# Minibinder design against a Herbidospora ryanodine receptor Ryr domain-containing protein

The binder covered a surface of helices and loops on the target, a Ryr domain-containing protein from Herbidospora. This surface mixed exposed leucines and aromatic rings with arginines and aspartates.

Target sequence: MPDLLSETTVDDLARAVHAHYLRARRAAGDEETTNASLVTWDRLPRLLRADSRNHARDVPRKLAAIGCRLARRRDAAPAVLTDREVERLARMEHVRWMLVRVAAGWRPGAVHDPRARRHPDLVPWEHLTEDARDKDRSTLRTLPAVLAVADLRIVRS

Starting minibinder, 73 residues: RLYDEDSEILLAIKKHPKFKKIVEKYGLDPSEDPIDILFENIDKMSKKEAFSVLDIFGDYFEDVYKEFLKKLK

Structure prediction before any mutation:
């Protein structure tokens, strides 16, 4: 079996993750003056490129948790994840995100304050607003399409 | 979640008056990664400029600050 987590594969997937983000945020009206990530991959700051790579590296663990794996399948349509599967993946992503933020010195706070490293979403999933949960759900719902750009498919084990 | 918090910090650095002055002085690309700008250009700066720019990063990135402080000795 090919190593789907080779450095080349991680880079391909991270680029696809970013390209999808870029299209979505531009369609939502974001601009580079208000969003430093709104640039092409080659211009993306190194910390942000690392975040996309880490997101990509976590995909196999997430898929295993829902009884799935990655495969290369050129002719298959992207799989559609069920709402239950999306929910499980989104919960896993919230925990990953929280651990990264806490390790970087972030703590809970009622107001999002990057200078003080306080974030209202640094709470358990059950205490998030529905809007906050939807951020993670939206990301994971698009995962099959992002994988397809890198010629990867979700396969049910 | 992708980028959010680090993106906001990097934007604040890009908008900092002292950082913008350096970008303008050396004809650098303001859209480029501020950390890359520092890595690639700190040797061109006077010690006064280098400390001034480095202090901006110290407010947000202690590890970056410490790494480049060693280069200025």
């Amino acid at each position: 079996m090919p190593d789907l987590l080779s450095e080349t594969t991680v880079d391909d997937l991270a680029r696809a993750v970013h390209a999808h983000y870029l299209r979505a945020r531009r369609a939502a009206g974001d601009e580079e003056t208000t969003n430093a990530s709104l640039v092409t991959w080659d211009r993306l700051p190194r910390l942000l490129r690392a975040d996309s790579r880490n997101h990509a590296r976590d995909v196999p663990r997430k898929l295993a948790a829902i009884g799935c794996r990655l495969a290369r399948r050129r002719d298959a349509a992207p799989a559609v994840l069920t709402d239950r599967e999306v929910e499980r993946l989104a919960r896993m992503e919230h925990v990953r995100w929280m651990l990264v933020r806490v390790a970087a010195g972030w703590r809970p706070g009622a107001v999002h304050d990057p200078r003080a490293r306080r974030h209202p979403d640094l709470v358990p999933w059950e205490h998030l607003t529905e809007d906050a949960r939807d951020k993670d759900r939206s990301t994971l719902r698009t995962l099959p399409a992002v994988l397809a750009v890198a010629d990867l498919r979700i396969v049910r084990s | 979640r992708l980028y959010d918090e680090d993106s906001e910090i990097l934007l604040a650095i890009k908008k900092h008056p002292k950082f913008k002055k350096i970008v303008e002085k050396y004809g650098l690309d303001p859209s480029e990664d501020p950390i890359d700008i520092l890595f690639e250009n700190i040797d061109k700066m006077s010690k006064k400029e280098a400390f001034s720019v480095l202090d901006i990063f110290g407010d947000y990135f202690e590890d970056v600050y410490k790494e480049f402080l060693k280069k200025l000795k």

All structures and binding outcomes here were predicted by computer, not measured. Each variant was compared with the working design, the best one up to that point.

## 1. Positions 7, 10 and 29

Changing serine 7 to arginine, leucine 10 to isoleucine and aspartate 29 to asparagine left predicted binding about level. In the binder's first helix, Arg7 traded serine's hydrogen bonds to target Asn35 and the Ala36 backbone for one to Tyr21. Ile10 kept target Pro45 and Leu48 and added Ala36, while loop residue 29 lost a marginal contact with target Arg43. None of the substitutions was kept.

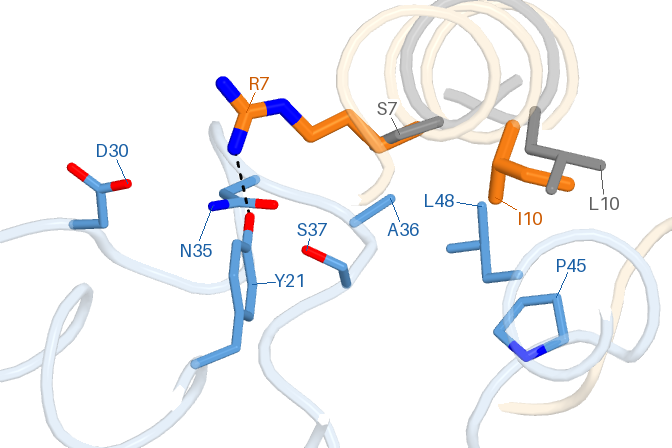
Serine 7 to arginine and leucine 10 to isoleucine, with old side chains gray, new ones orange, and target residues including Tyr21, Asn35 and Pro45 blue. These views use one predicted model apiece and draw its polar contacts as dashes; some don't hold up in repeat predictions, and the text doesn't count them.

## 2. Position 7

Serine 7 to aspartate was disfavored by the calculation. The complex could not be modelled reliably, so the new contacts were unknown. A carboxylate may be a poor replacement for a small hydroxyl that can donate a hydrogen bond. Ser7 stayed.

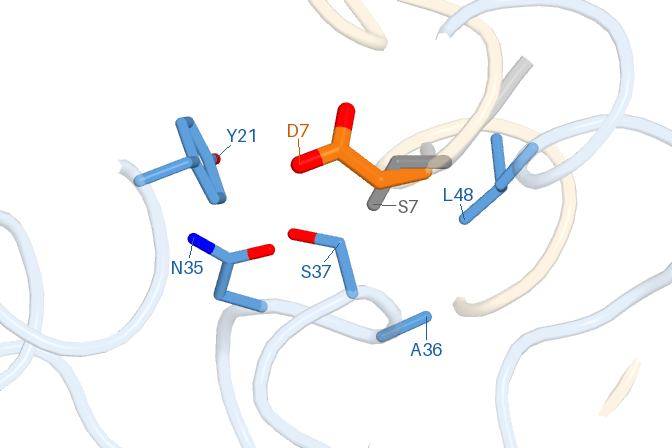
Serine 7 to aspartate, with target Asn35, Ala36 and Ser37.

## 3. Positions 6, 8 and 62

Aspartate 6 to asparagine, glutamate 8 to lysine and glutamate 62 to proline together gave a better predicted binder. Residue 6 gave up a salt bridge to target Arg101, instead touching Leu47 and hydrogen bonding to Asp51, a partner better suited to an amide than to another acid. Lys8 lay against target His112 without glutamate's hydrogen bond, and Pro62 grazed target Arg117. No single substitution could be credited, and all three entered the working design.

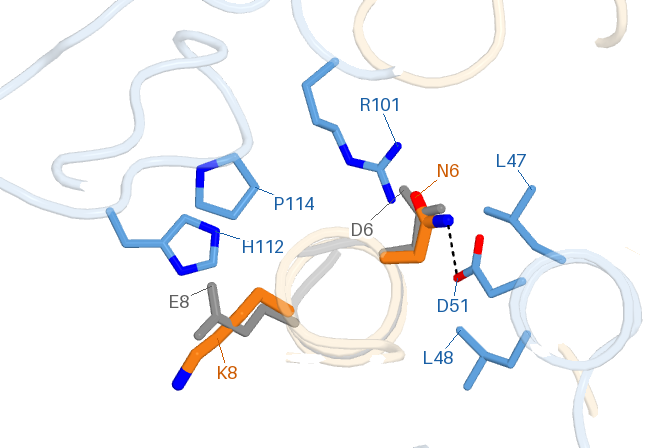
Aspartate 6 to asparagine and glutamate 8 to lysine, with target Asp51, Arg101 and His112.

## 4. Positions 10, 59 and 60

Predicted binding was weaker with leucine 10 to phenylalanine, aspartate 59 to valine and tyrosine 60 to phenylalanine. Phe10 additionally reached target Leu47, but in the fourth helix Val59 lost the salt bridge to target Arg115 and Phe60 lost a backbone hydrogen bond to Arg117. Binder Glu5 also left target Trp97. The polar losses may have contributed, and the variant was dropped.

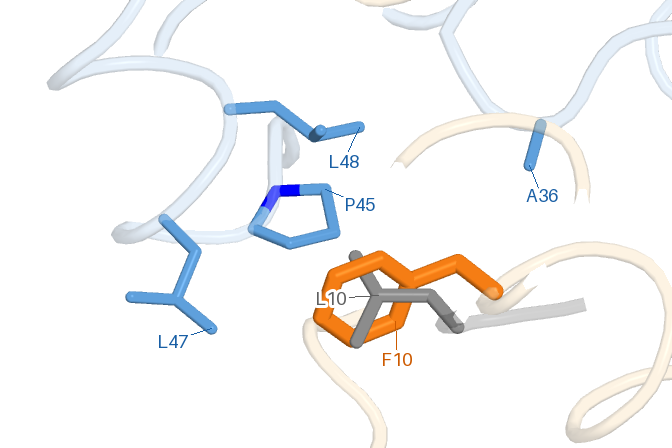
Leucine 10 to phenylalanine, with target Pro45, Leu47 and Leu48.

## 5. Position 31

Serine 31 to leucine made little difference in silico. This loop residue exchanged a hydrogen bond to target Arg43 for contact with Glu32, while binder Asp29 formed a salt bridge with Arg43, possibly compensating. Ser31 was retained.

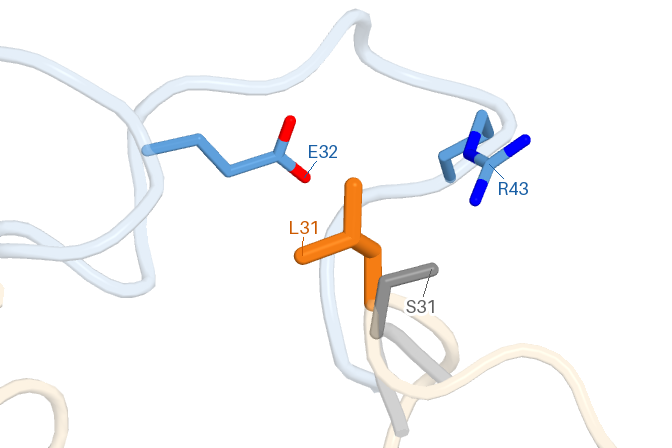
Serine 31 to leucine, with target Glu32 and Arg43.

## 6. Position 39

Phenylalanine 39 to glutamate was favored by the calculation. The ring, in the third helix, had rested against target Arg46, and the carboxylate now formed a salt bridge with it. Pairing that positive charge was apparently worth more than covering it. Glu39 joined the working design.

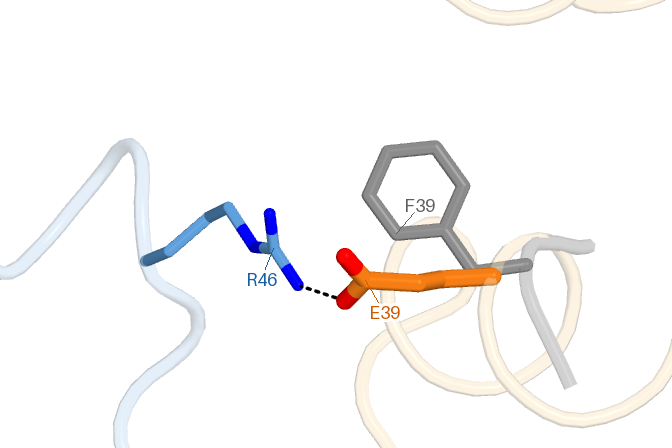
Phenylalanine 39 to glutamate, with target Arg46.

## 7. Position 3

Tyrosine 3 to phenylalanine underperformed in silico by a wide margin. The ring, in the N-terminal loop, still sat among target His18, Tyr21, Ser37, Leu44, Leu48 and Asp51, but the hydrogen bonds to His18 and Ser52 vanished with the hydroxyl. Filling this pocket seemed insufficient unless its polar groups were also satisfied. Tyr3 stayed.

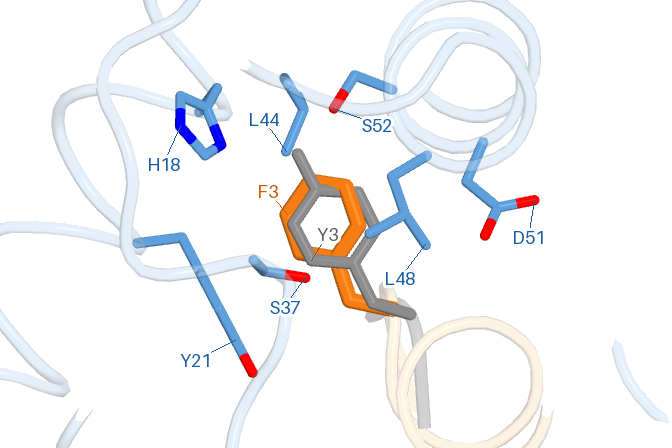
Tyrosine 3 to phenylalanine, with target His18, Tyr21 and Ser52.

## 8. Position 61

With phenylalanine 61 to isoleucine, predicted binding was much stronger. Both side chains touched target Leu47 from the loop after the fourth helix, and binder Asn6 regained contact with that leucine. These contacts hardly explained so large a gain, though the branched side chain may have fitted more snugly. Ile61 was carried forward.

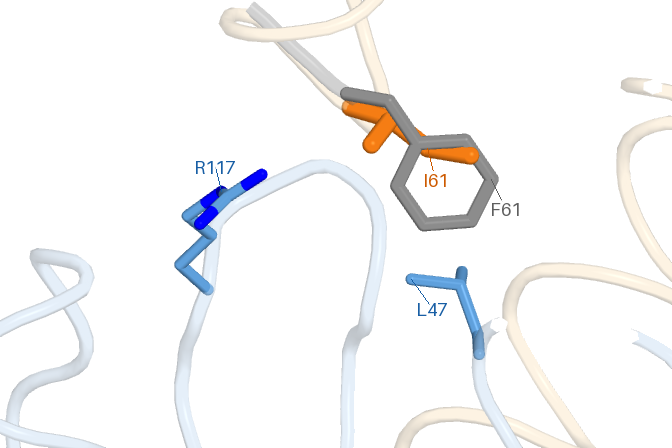
Phenylalanine 61 to isoleucine, with target Leu47 and Arg117.

## 9. Position 3

Tyrosine 3 to threonine produced a far poorer predicted binder. Threonine touched only target Tyr21, its hydroxyl presumably too close to the backbone to reach His18 or Ser52. Neighboring binder Leu2 also lost target Val17 and Tyr21. The working design kept its tyrosine.

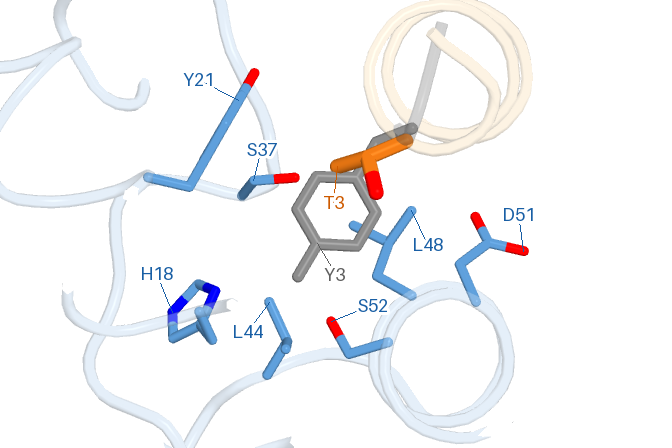
Tyrosine 3 to threonine, with target His18, Tyr21 and Ser52.

## 10. Position 39

Glutamate 39 to arginine weakened predicted binding. A positive charge beside target Arg46 replaced the salt bridge, and binder Ile35 lost contact with that arginine. Repulsion was the likely cause, consistent with the earlier gain from an acid here. Glu39 remained.

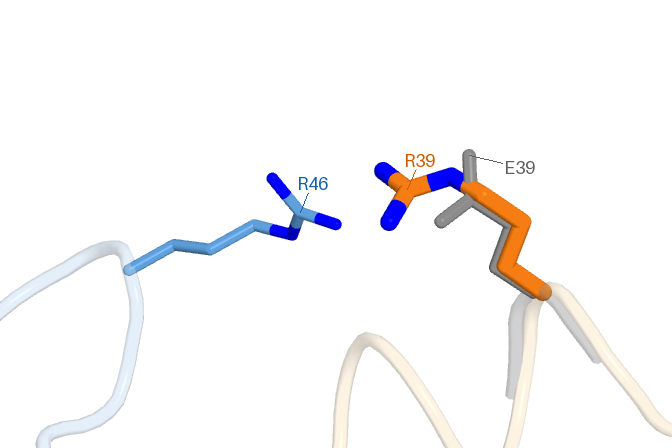
Glutamate 39 to arginine, with target Arg46.

## 11. Position 10

Leucine 10 to isoleucine, this time alone, was neither favored nor disfavored by the calculation. The side chain kept target Pro45 and exchanged Leu48 for Ala36 and Leu47, apparently an even trade of nonpolar surface. Leu10 was retained.

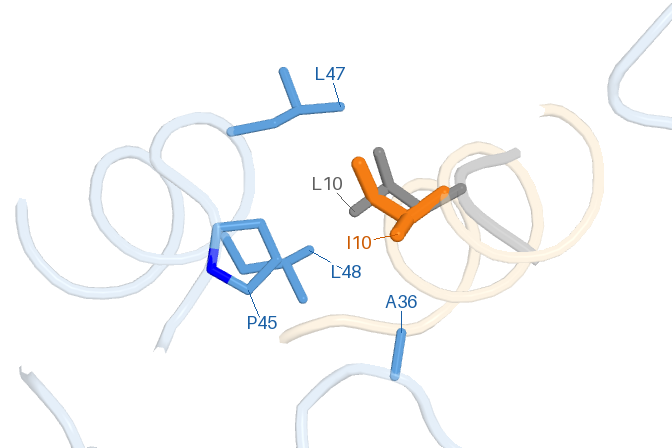
Leucine 10 to isoleucine, with target Ala36, Pro45, Leu47 and Leu48.

## 12. Position 8

Predicted binding held steady with lysine 8 to arginine. Both long, basic side chains lay against target His112 and Pro114, and the guanidinium found no new partner. Lys8 stayed.

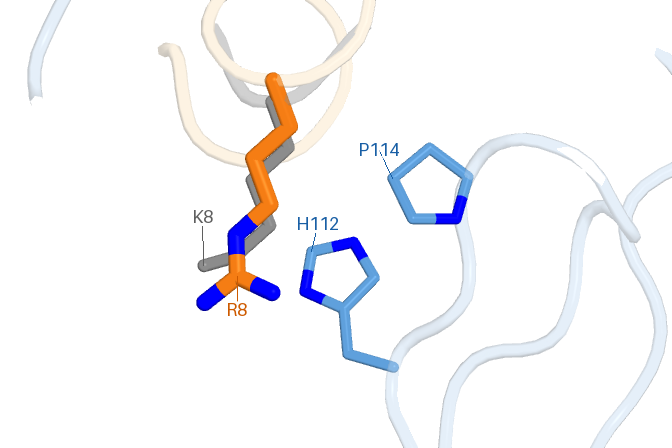
Lysine 8 to arginine, with target His112 and Pro114.

## 13. Positions 1, 5 and 7

The variant combining arginine 1 to lysine, glutamate 5 to glutamine and serine 7 to aspartate underperformed in silico. Lys1 kept the salt bridge to target Asp136 and gained a hydrogen bond to His94, but lost Asp121 and the Ala132 backbone. Gln5 lost the salt bridge to target Arg101 and the hydrogen bond to Trp97, while Asp7 only brushed serine's former partners. Any of these could have contributed, and none was kept.

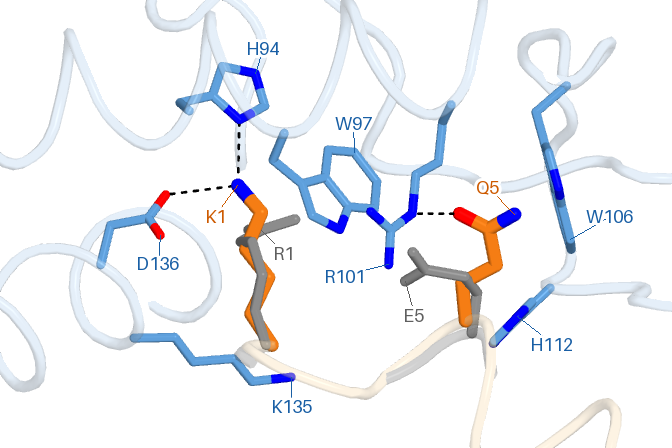
Glutamate 5 to glutamine and arginine 1 to lysine, with target His94, Trp97, Arg101 and Asp136.

## 14. Positions 1, 7 and 61

Arginine 1 to lysine, serine 7 to aspartate and isoleucine 61 to valine were strongly disfavored by the calculation as a set. Lys1 again missed target Asp121 and Ala132, perhaps because a single amine cannot span as many partners as a guanidinium. Asp7 lay against target Leu48 without serine's hydrogen bonds, and the smaller Val61 still touched Leu47. Their effects could not be separated, and the working design stood.

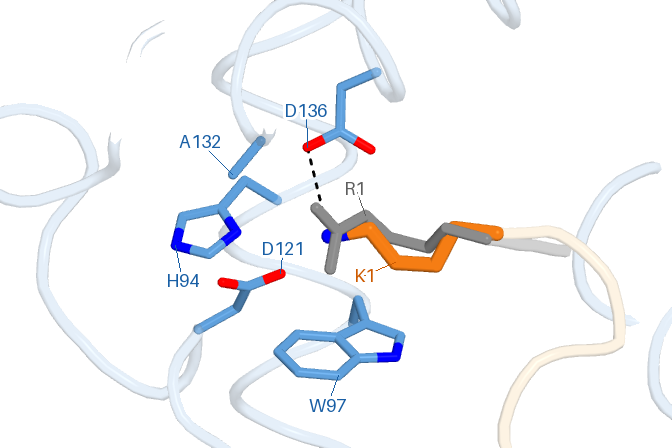
Arginine 1 to lysine, with target Trp97, Asp121, Ala132 and Asp136.

## 15. Positions 1, 10 and 60

Arginine 1 to tyrosine, leucine 10 to tryptophan and tyrosine 60 to aspartate gave much weaker predicted binding. Tyr1 made no lasting contact with the target, forfeiting the salt bridges to Asp121 and Asp136. Bulky Trp10 touched target Ala36 and Pro45 but lost Leu48. Asp60 paired with target Arg117, while binder Asp59 lost its bridge to Arg115. The variant was set aside, with no single cause established.

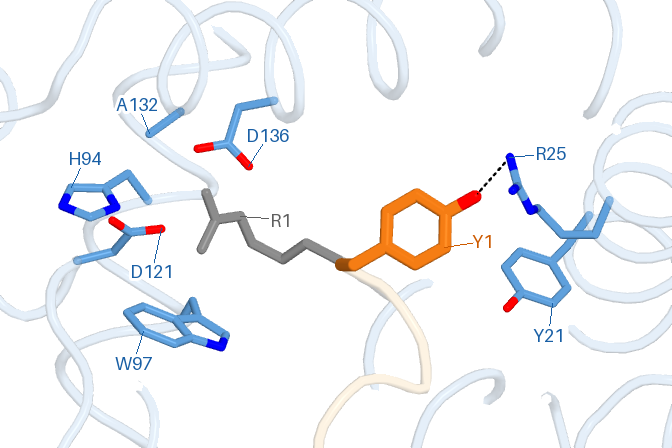
Arginine 1 to tyrosine, with target Trp97, Asp121 and Asp136.

## 16. Position 10

Leucine 10 to phenylalanine alone made a poorer predicted binder. The ring added target Leu47 to Pro45 and Leu48, but binder Asn6 lost Leu47 and binder Leu11 lost Ala36. The larger side chain may have crowded its neighbors. Leu10 stayed.

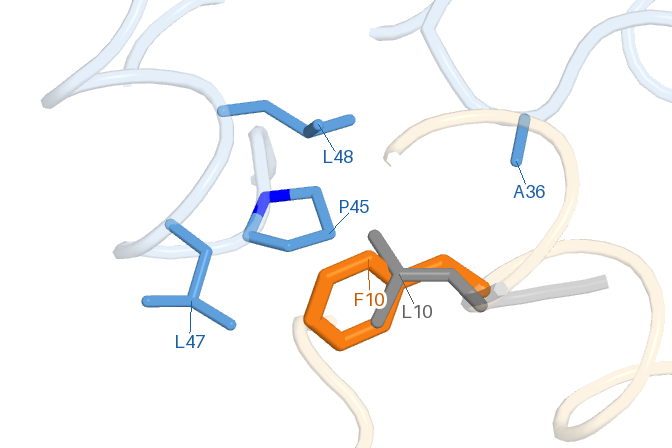
Leucine 10 to phenylalanine, with target Ala36, Pro45, Leu47 and Leu48.

## What the predictions favored

The best design carried Asn6, Lys8, Glu39, Ile61 and Pro62. It far outperformed the start in silico, and its interface was modelled with confidence.

Final sequence: RLYDENSKILLAIKKHPKFKKIVEKYGLDPSEDPIDILEENIDKMSKKEAFSVLDIFGDYIPDVYKEFLKKLK

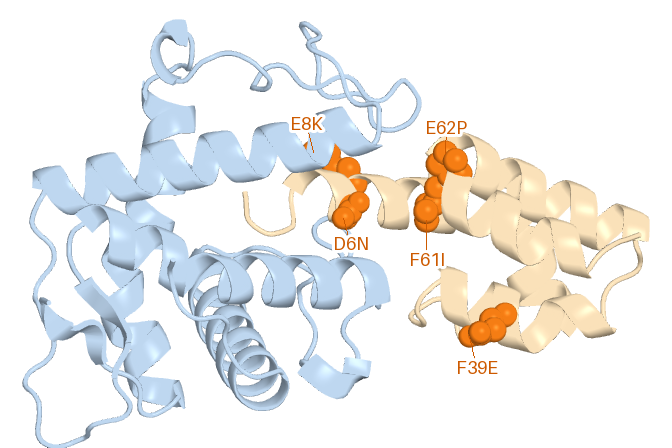
The final complex, with the target pale blue, the binder pale orange and side chains that differ from the start as orange spheres.

The predictions favored tyrosine at binder position 3, its ring filling the pocket and its hydroxyl reaching target His18 and Ser52. Around target Pro45, Leu47 and Leu48, they favored medium aliphatic side chains: leucine or isoleucine at 10 and isoleucine at 61. Target Arg46 was best met by an acid at 39, alongside binder Asp33 and Asp36.

Binder Arg1 bridged target Asp121 and Asp136, while binder Glu5 and Asp59 paired with target Arg101 and Arg115. Variants replacing these binder residues fared worse, although always with other substitutions present. Asn6, Lys8 and Pro62 were likewise supported only as a group. Serine suited position 7, and position 8 accepted either lysine or arginine.

The calculations argued against phenylalanine or threonine at 3, aspartate at 7, aromatic rings at 10 and 61, and a positive charge facing target Arg46.